Student: The target is a type II toxin-antitoxin system HicA family toxin: MPKWKPCKRRVFIKKLVQLDFNVPEPGGRHFYMRHGTKVLTIPTNDEYSVPLLKMMIKELEKLIGRTITLEEWDKL

The starting nanobody, numbered sequentially along its chain, is: QVQLVESGGGLVQPGGSLRLSCVDSRSISDILSMNWYRQAPGKERELVAALLFDGTTKYADSVKGRFTISRDNAKNTVYLQMRDLKPEDTAVYYCNLILFDPNRPNPWGQGTQVTVSS

This is the structural model for those sequences.
């Protein structure tokens, strides 16, 4: 049974590219990633805890206008 | 500090092929993505292709199915194989690296001209 697990920043970025985000843009201390006219700030943590990952998934869902299931996230 | 050198551009007929090369004169082990951009006169620079650290690729819709990005790690070289070239592909092509540390400057090449004309 799959479940949410911590996610490396590099893996998170790669999954966003698969979701049609542009490659990261450095902006001082953070990367920023664009999806159309919308921008997501990428926290500098090397790894995202499950609580942080879930918060970022919610923000990501707002940006793309749909839900992302655990199965979809795992396959990315 | 980091030196990228593009090559392989030139004049080609529509439907032709070119392979661009980007050589990193200094080995960089902390690369998030290796990218090709292009800029036509009077237009904004646009991402053409990206190759991420894990082999994931991204292509602009206009080149999908015609262009292939790849890397030869032994030669520190990133390639852009371009097939079925069209006049709208005419541009200066730049390679670029995005490093894992966002505080470090991303290196860019000087560019190589690709011209597609009958």
């Amino acid at each position: 049974m799959p479940k949410w697990k911590p996610c490396k920043r590099r893996v998170f970025i790669k999954k966003l590219v698969q979701l049609d985000f542009n490659v990261p843009e450095p902006g001082g201390r953070h990367f920023y990633m664009r999806h159309g006219t919308k921008v997501l700030t990428i926290p500098t943590n090397d790894e995202y805890s499950v609580p942080l990952l879930k918060m970022m998934i919610k923000e990501l869902e707002k940006l793309i206008g749909r839900t992302i299931t655990l199965e979809e996230w795992d396959k990315l | 500090q980091v030196q990228l050198v593009e090559s392989g551009g030139g004049l080609v007929q529509p439907g032709g092929s070119l392979r661009l090369s980007c050589v990193d004169s200094r080995s960089i082990s902390d690369i998030l993505s290796m990218n090709w951009y292009r800029q036509a006169p009077g237009k904004e620079r646009e991402l053409v292709a990206a190759l991420l650290f894990d082999g994931t690729t991204k292509y602009a819709d206009s080149v999908k199915g015609r262009f292939t990005i790849s890397r030869d790690n032994a030669k520190n070289t990133v390639y852009l194989q371009m097939r079925d070239l069209k006049p709208e592909d005419t541009a200066v092509y730049y390679c670029n690296l995005i490093l894992f540390d966002p505080n470090r400057p991303n290196p860019w090449g000087q560019g190589t001209q690709v011209t597609v004309s009958s």

Tutor: All structures and binding effects here are computed predictions, not measurements.

Student: I need a binder at least as good as the starting design. Is L32F/D101N predicted to clear that bar?

Tutor: No, it falls far short. Binder Leu32, in CDR1, rests against target Ile13, Pro24 and Phe31, while Asp101 in CDR3 only grazes that phenylalanine. The mutant has no reliable modelled placement. A rigid ring may crowd the leucine's site, but the lost charge at 101 could also matter.

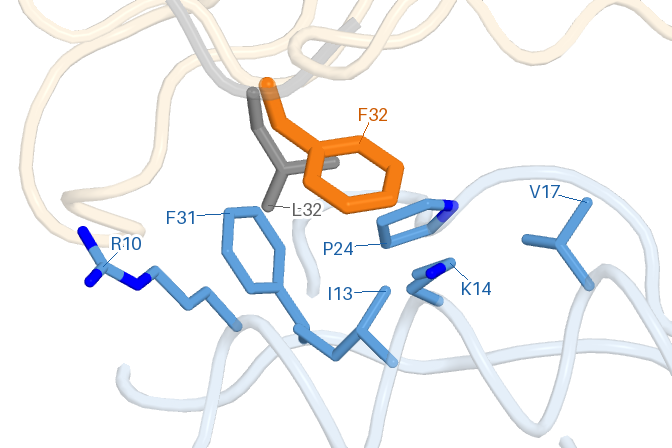
Binder L32F near target Ile13, Pro24 and Phe31, with the old side chain gray, the new one orange and target residues blue. In every panel, a dashed line is a polar contact in that particular model; some don't hold up in repeat predictions, and the text doesn't count them.

Student: Does N35L/F100W weaken or strengthen the predicted grip on the target?

Tutor: It strengthens it, and both mutations carry forward. In CDR3, Trp100 keeps phenylalanine's backbone hydrogen bond to target Arg9 and its packing against Arg10. In CDR1, Leu35 brushes target Val23 through Pro26, where asparagine reaches only Val23. The binder also shifts: its Ser33 and Tyr37 gain hydrogen bonds to the target's Pro24 backbone and Glu25, respectively, while its Leu52 leaves target Lys14 and Val17. Added nonpolar surface may favor this seating, though neither mutation can take sole credit.

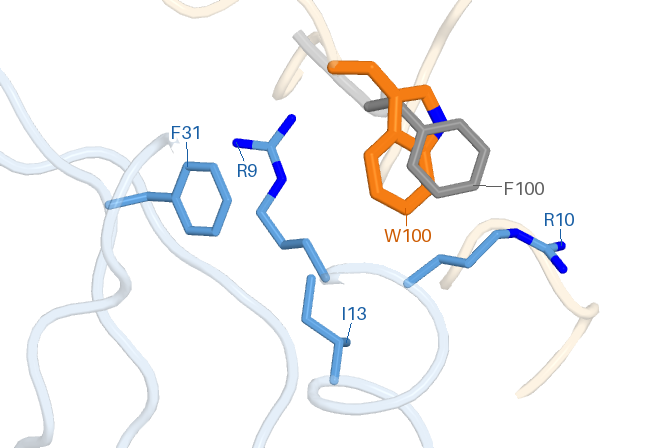
Binder F100W beside target Arg9, Arg10, Ile13 and Phe31.

Student: Where does I98L/N103S land relative to the best design so far?

Tutor: Above it in the predictions, so both CDR3 mutations stay. Binder Leu98 retains isoleucine's contacts with target Glu25, Pro26 and Phe31 and adds Pro24. Leucine branches farther from the backbone, which may suit this patch of rings. Binder position 103 makes no lasting contact before or after, although an indirect contribution is possible.

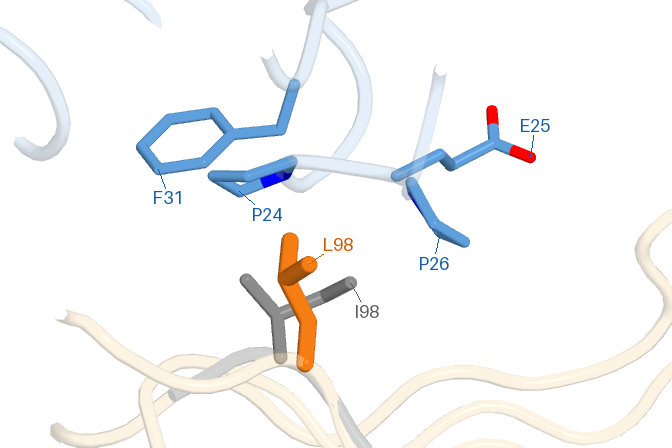
Binder I98L among target Pro24, Glu25, Pro26 and Phe31.

Student: Is L35V/F53D/N96T expected to be at least as good as that design?

Tutor: No, it falls short. In CDR2, Phe53 lies against target Arg10 and Lys14, whereas Asp53 forms a salt bridge with Lys14. The binder's smaller Val35 grazes only target Val23, and its Thr96 loses asparagine's light touch on target Pro26. Elsewhere, binder Asp30 pairs with target Arg10, but the binder's Ser33 and Tyr37 hydrogen bonds disappear and its Leu32 leaves target Ile13. The losses may outweigh the gains.

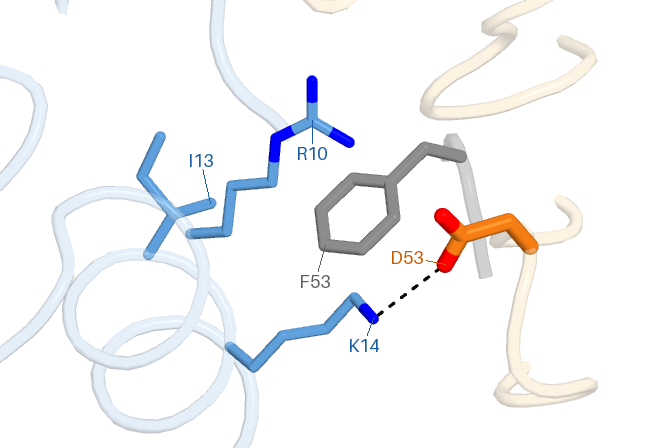
Binder F53D with target Arg10, Ile13 and Lys14.

Student: Does M34R/F53D/N106L loosen or tighten the modelled grip?

Tutor: It loosens it. Binder Asp53 and Asp30 again pair with target Lys14 and Arg10, and the same hydrogen bonds vanish. CDR1 position 34 has no stable target contact as methionine or arginine, and CDR3 Leu106 loses asparagine's faint contact with target Pro26. Again, the new salt bridges seem insufficient compensation.

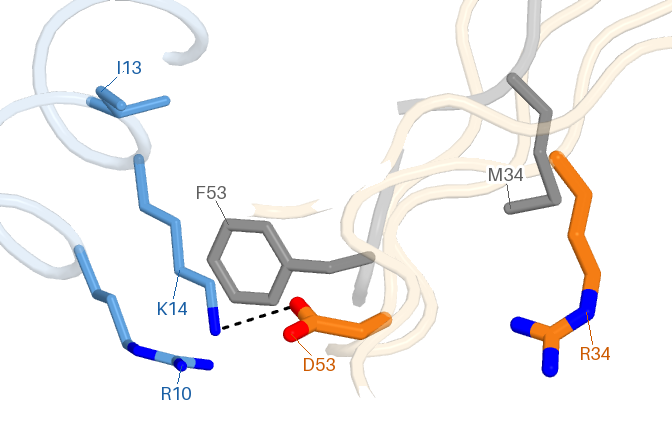
Binder M34R/F53D, shown with target Arg10, Ile13 and Lys14.

Student: Where do the predictions put L52Y/N106L against the best design so far?

Tutor: Far below it. Beforehand, Leu52 in CDR2 nestles against target Ile13, Val23 and Pro24, and binder Asn106 skims target Pro26. Tyrosine may be too bulky in this setting, but the mutant cannot be placed with confidence, so contacts cannot settle the cause.

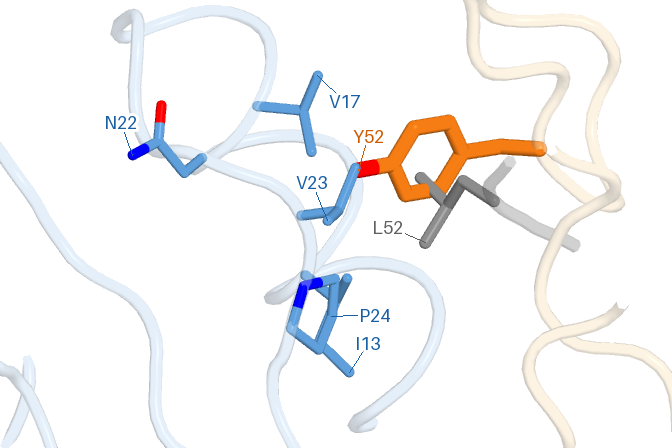
Binder L52Y near target Ile13, Val17, Val23 and Pro24.

Student: Does L52Y/F53D meet the bar set by the best design so far?

Tutor: Yes, it is predicted to surpass it, and both mutations are kept. Binder Tyr52 packs against target Val17 and Val23, giving up leucine's contacts with Ile13 and Pro24. Binder Asp53 trades aromatic packing for a salt bridge to target Lys14, which binder Asp54 also engages, while binder Asp30 pairs with target Arg10. The binder's Ser33 and Tyr37 hydrogen bonds are lost again.

Each mutation has appeared in losing mutants with other partners. A plausible inference is that tyrosine suits the seating that aspartate encourages, supplying nonpolar contact beside the charge pairs.

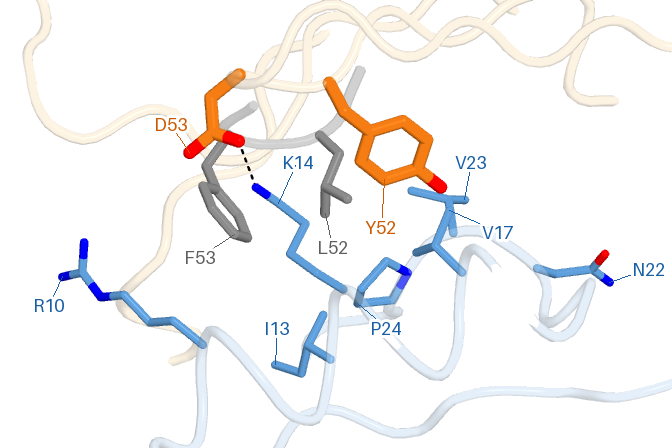
Binder L52Y/F53D with target Arg10, Lys14, Val17 and Val23.

Student: Does L35N/T56I weaken or strengthen the computed grip?

Tutor: Neither, it is essentially unchanged, and the mutations are not kept. Binder Asn35 only brushes target Val23, where leucine packs against it. In CDR2, Ile56 grazes target Val17 and Gln18, where threonine has no persistent contact. These small changes may cancel or simply matter little.

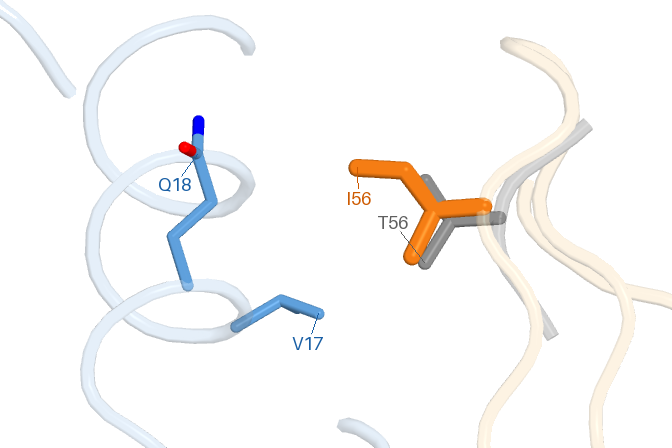
Binder T56I beside target Val17 and Gln18.

Student: Where does D53F/P102T stand relative to the best design so far?

Tutor: Far below it, with no dependable predicted arrangement. Phenylalanine cannot make binder Asp53's salt bridge to target Lys14. In CDR3, Pro102 fits against target Pro26, Arg29, His30 and Phe31, and threonine lacks the ring that restrains the loop. Either loss could be responsible.

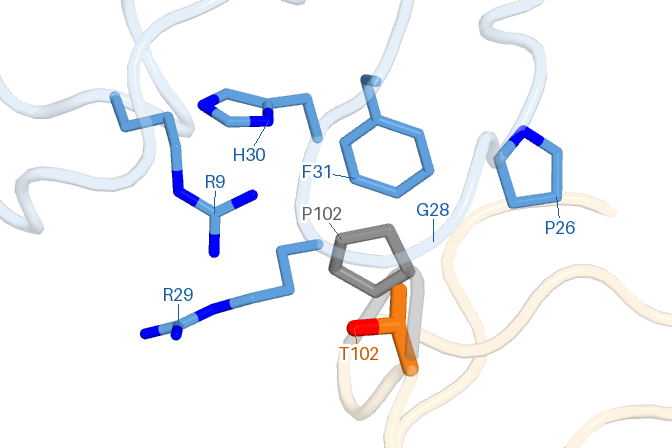
Binder P102T, overlaid on the earlier design's pose, near target Pro26, Arg29, His30 and Phe31.

Student: Is K58L/S103D predicted to at least match the best design so far?

Tutor: No, it falls far short, and its placement is uncertain. Lys58 in CDR2 lies against target Val17, hydrogen bonds to its backbone and forms a salt bridge with target Asp20. Leucine can supply neither polar interaction. Binder Ser103 by now shares a backbone-to-backbone hydrogen bond with target Gly28, which aspartate might disturb.

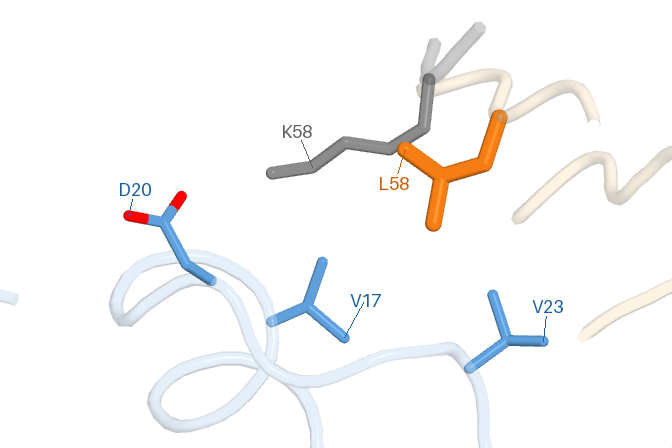
Binder K58L with target Val17, Asp20 and Val23.

Student: Is W100D/S103H expected to weaken or strengthen binding?

Tutor: Weaken it greatly, leaving no trustworthy pose. Binder Trp100 now spreads across target Arg10, Ile13 and Lys14. Aspartate might seem suited to those positive neighbors, but arginine and lysine also have long hydrocarbon stems that a broad ring can cover. Losing that cover may hurt, as may placing binder His103 beside target Gly28.

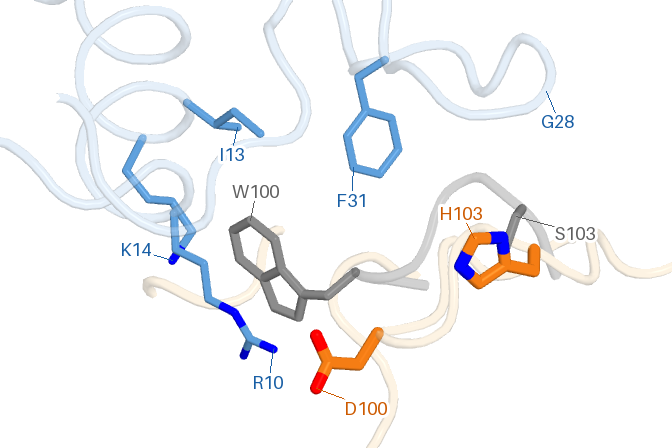
Binder W100D/S103H, overlaid on the earlier design's pose, with target Arg10, Ile13, Lys14 and Gly28.

Student: Where does K58W/L98W land against the best design so far?

Tutor: Far below it, without a convincing modelled complex. Binder Leu98 fits against target Pro24, Pro26 and Phe31, where tryptophan may be too large. Replacing binder Lys58 also removes the charge that pairs with target Asp20, so the blame cannot be divided.

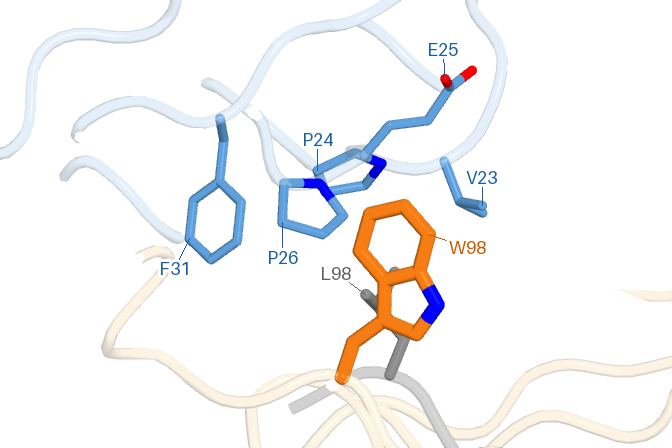
Binder L98W among target Pro24, Pro26 and Phe31.

Student: Does D53Y/S103R clear the bar in the predictions?

Tutor: No, it misses by a wide margin and has no reliable placement. Tyrosine removes binder Asp53's charge pairing with target Lys14, while arginine replaces the small binder Ser103 next to target Gly28. Both make the binder more positive, plausibly a poor match for this basic surface.

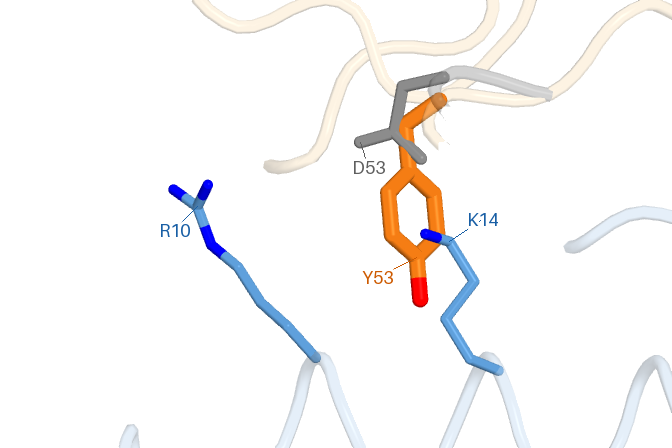
Binder D53Y, overlaid on the earlier design's pose, beside target Arg10 and Lys14.

Student: Does L35N/K58R/L99P weaken or strengthen the predicted hold?

Tutor: It strengthens it, and all three carry forward. Binder Arg58 keeps the hydrogen bond to target Val17's backbone, but loses lysine's packing there and the salt bridge to target Asp20. Binder Asn35 touches target Val23 more lightly than leucine, and CDR3 Pro99 grazes target Phe31 just as leucine does. These contacts do not explain the gain. Proline might stiffen the loop usefully, but no mutant isolates it.

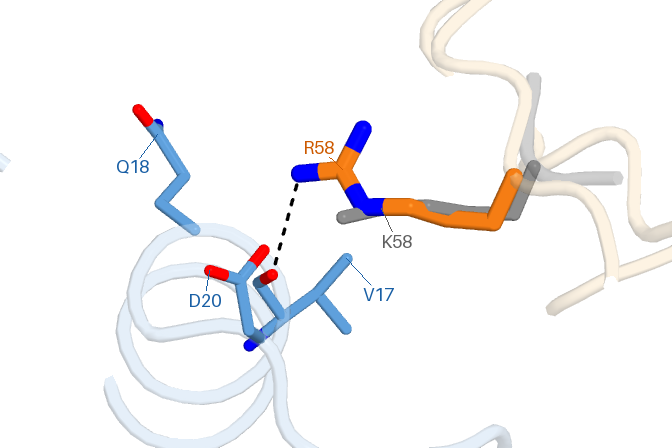
Binder K58R near target Val17, Gln18 and Asp20.

Student: Where does L32F/L98F fall relative to this design?

Tutor: Far below it in the predictions, with its position unresolved. Both binder leucines press against target Pro24 and Phe31, and Leu98 also meets target Pro26. Two added rings may overfill this shared patch, consistent with the earlier mutants carrying aromatics at either position.

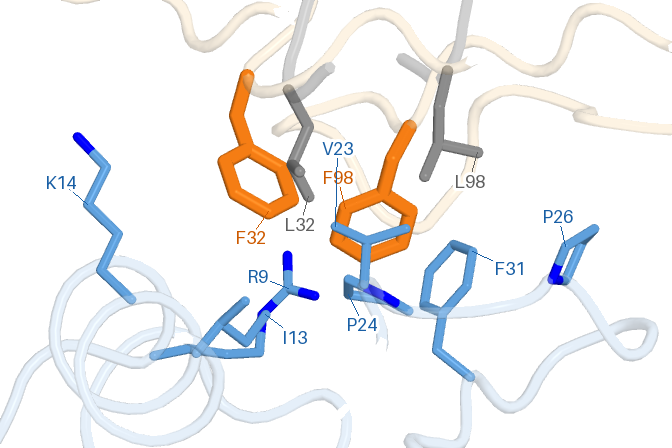
Binder L32F/L98F around target Pro24, Pro26 and Phe31.

Student: Is D53Y/S103A expected to do at least as well as the best design so far?

Tutor: No, it falls far short. Binder Tyr53 leans on target Lys14 without aspartate's salt bridge, and binder Ala103 loses serine's slight contact with target Gly28. The binder's Asp30, Leu32 and Leu47 also lose their respective contacts with target Arg10, Phe31 and Val23. New polar contacts from binder Tyr52 and Arg58, including a salt bridge from the latter to target Asp20, apparently cannot compensate.

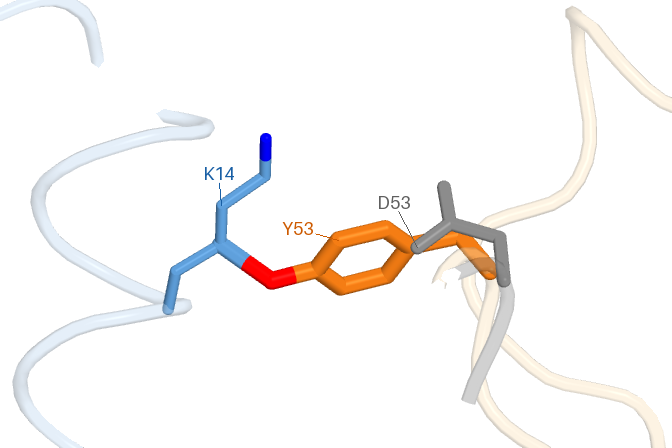
Binder D53Y beside target Lys14.

Student: Does L32M/W100F loosen or tighten the computed grip?

Tutor: It loosens it sharply, and no clear pose emerges. Methionine is more flexible than binder Leu32, which sits on target Pro24 and Phe31. Phenylalanine offers less surface than binder Trp100 for target Arg10, Ile13 and Lys14. The starting design accommodates Phe100, but the present arrangement may depend more on the larger ring.

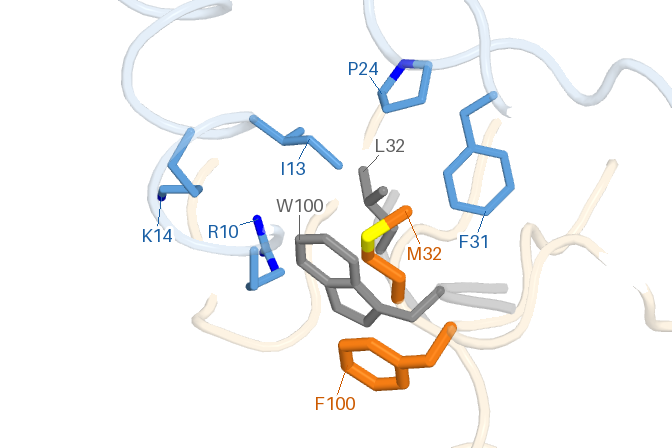
Binder L32M/W100F with target Arg10, Ile13, Lys14, Pro24 and Phe31.

Student: Where is D53F/W100F predicted to land against the best design so far?

Tutor: Far below it, with no credible placement. Restoring both starting phenylalanines removes binder Asp53's salt bridge to target Lys14 and shrinks the ring covering the same helix. Residues that serve at the start apparently need not suit a design whose other positions have changed.

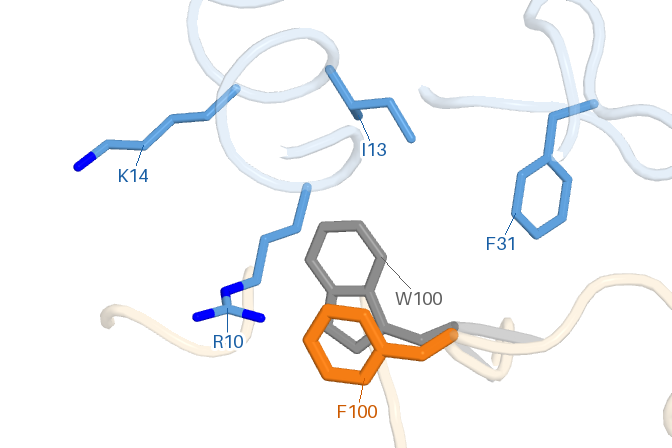
Binder W100F near target Arg10, Ile13, Lys14 and Phe31.

Student: Does N35W/R58L/W100Y reach the standard of the best design so far?

Tutor: No, it is predicted to fall far short, and its pose is uncertain. Tryptophan adds bulk where binder Asn35 skims target Val23. Leucine lacks binder Arg58's polar group for bonding to target Val17's backbone, and tyrosine offers the target helix less surface than binder Trp100. Any of these could contribute.

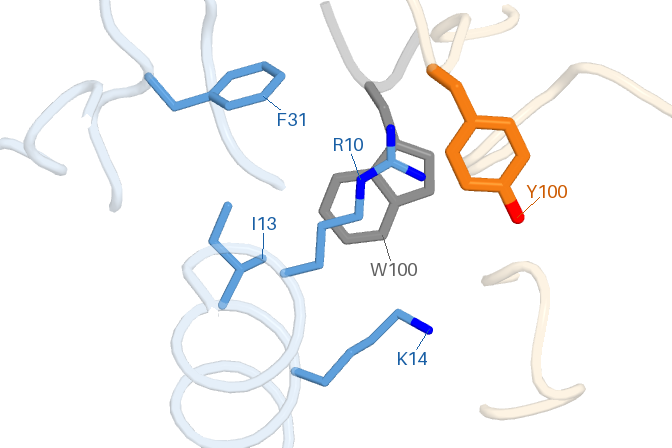
Binder W100Y, overlaid on the earlier design's pose, with target Arg10, Ile13, Lys14 and Phe31.

Student: Which design is best overall?

Tutor: The one carrying L52Y/F53D/K58R/I98L/L99P/F100W/N103S, with position 35 back to asparagine. It is predicted to be far better than the start, and its interface is modelled with confidence: QVQLVESGGGLVQPGGSLRLSCVDSRSISDILSMNWYRQAPGKERELVAALYDDGTTRYADSVKGRFTISRDNAKNTVYLQMRDLKPEDTAVYYCNLLPWDPSRPNPWGQGTQVTVSS

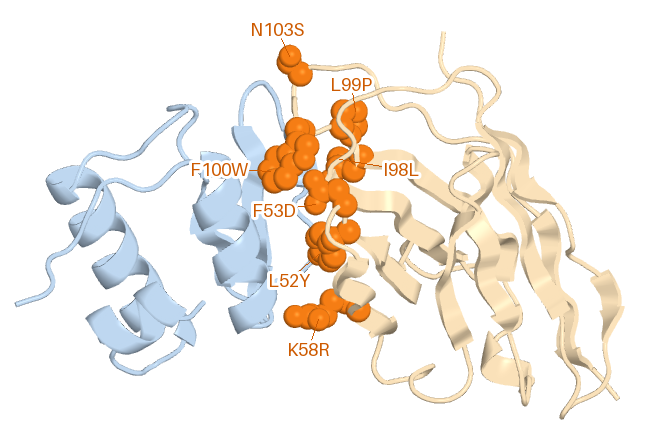
The final complex, with the target pale blue, the binder pale orange and side chains that differ from the start as orange spheres.

Student: What does this target want from a binder?

Tutor: The predictions favor acidic side chains facing the target's basic helix: binder Asp30 for target Arg10, and binder Asp53 and Asp54 for target Lys14. They also favor broad rings, with binder Trp100 covering that helix and binder Tyr52 on target Val17 and Val23. The binder's Tyr52 and Asp53 are favored when introduced together.

Around target Pro24, Pro26 and Phe31, moderate nonpolar side chains fare best, namely binder Leu32, Leu98 and Pro102, while framework Leu47 covers target Val23. Binder position 58 appears to want a long hydrogen bond donor, arginine or lysine, for target Val17's backbone.

In the binder, the predictions discourage aromatics at 32 or 98, nonpolar residues at 58, shrinking Trp100, replacing Pro102 or Ser103, and removing Asp53 once Tyr52 is present. Each warning comes from combined mutations, so the role of any single residue remains an inference.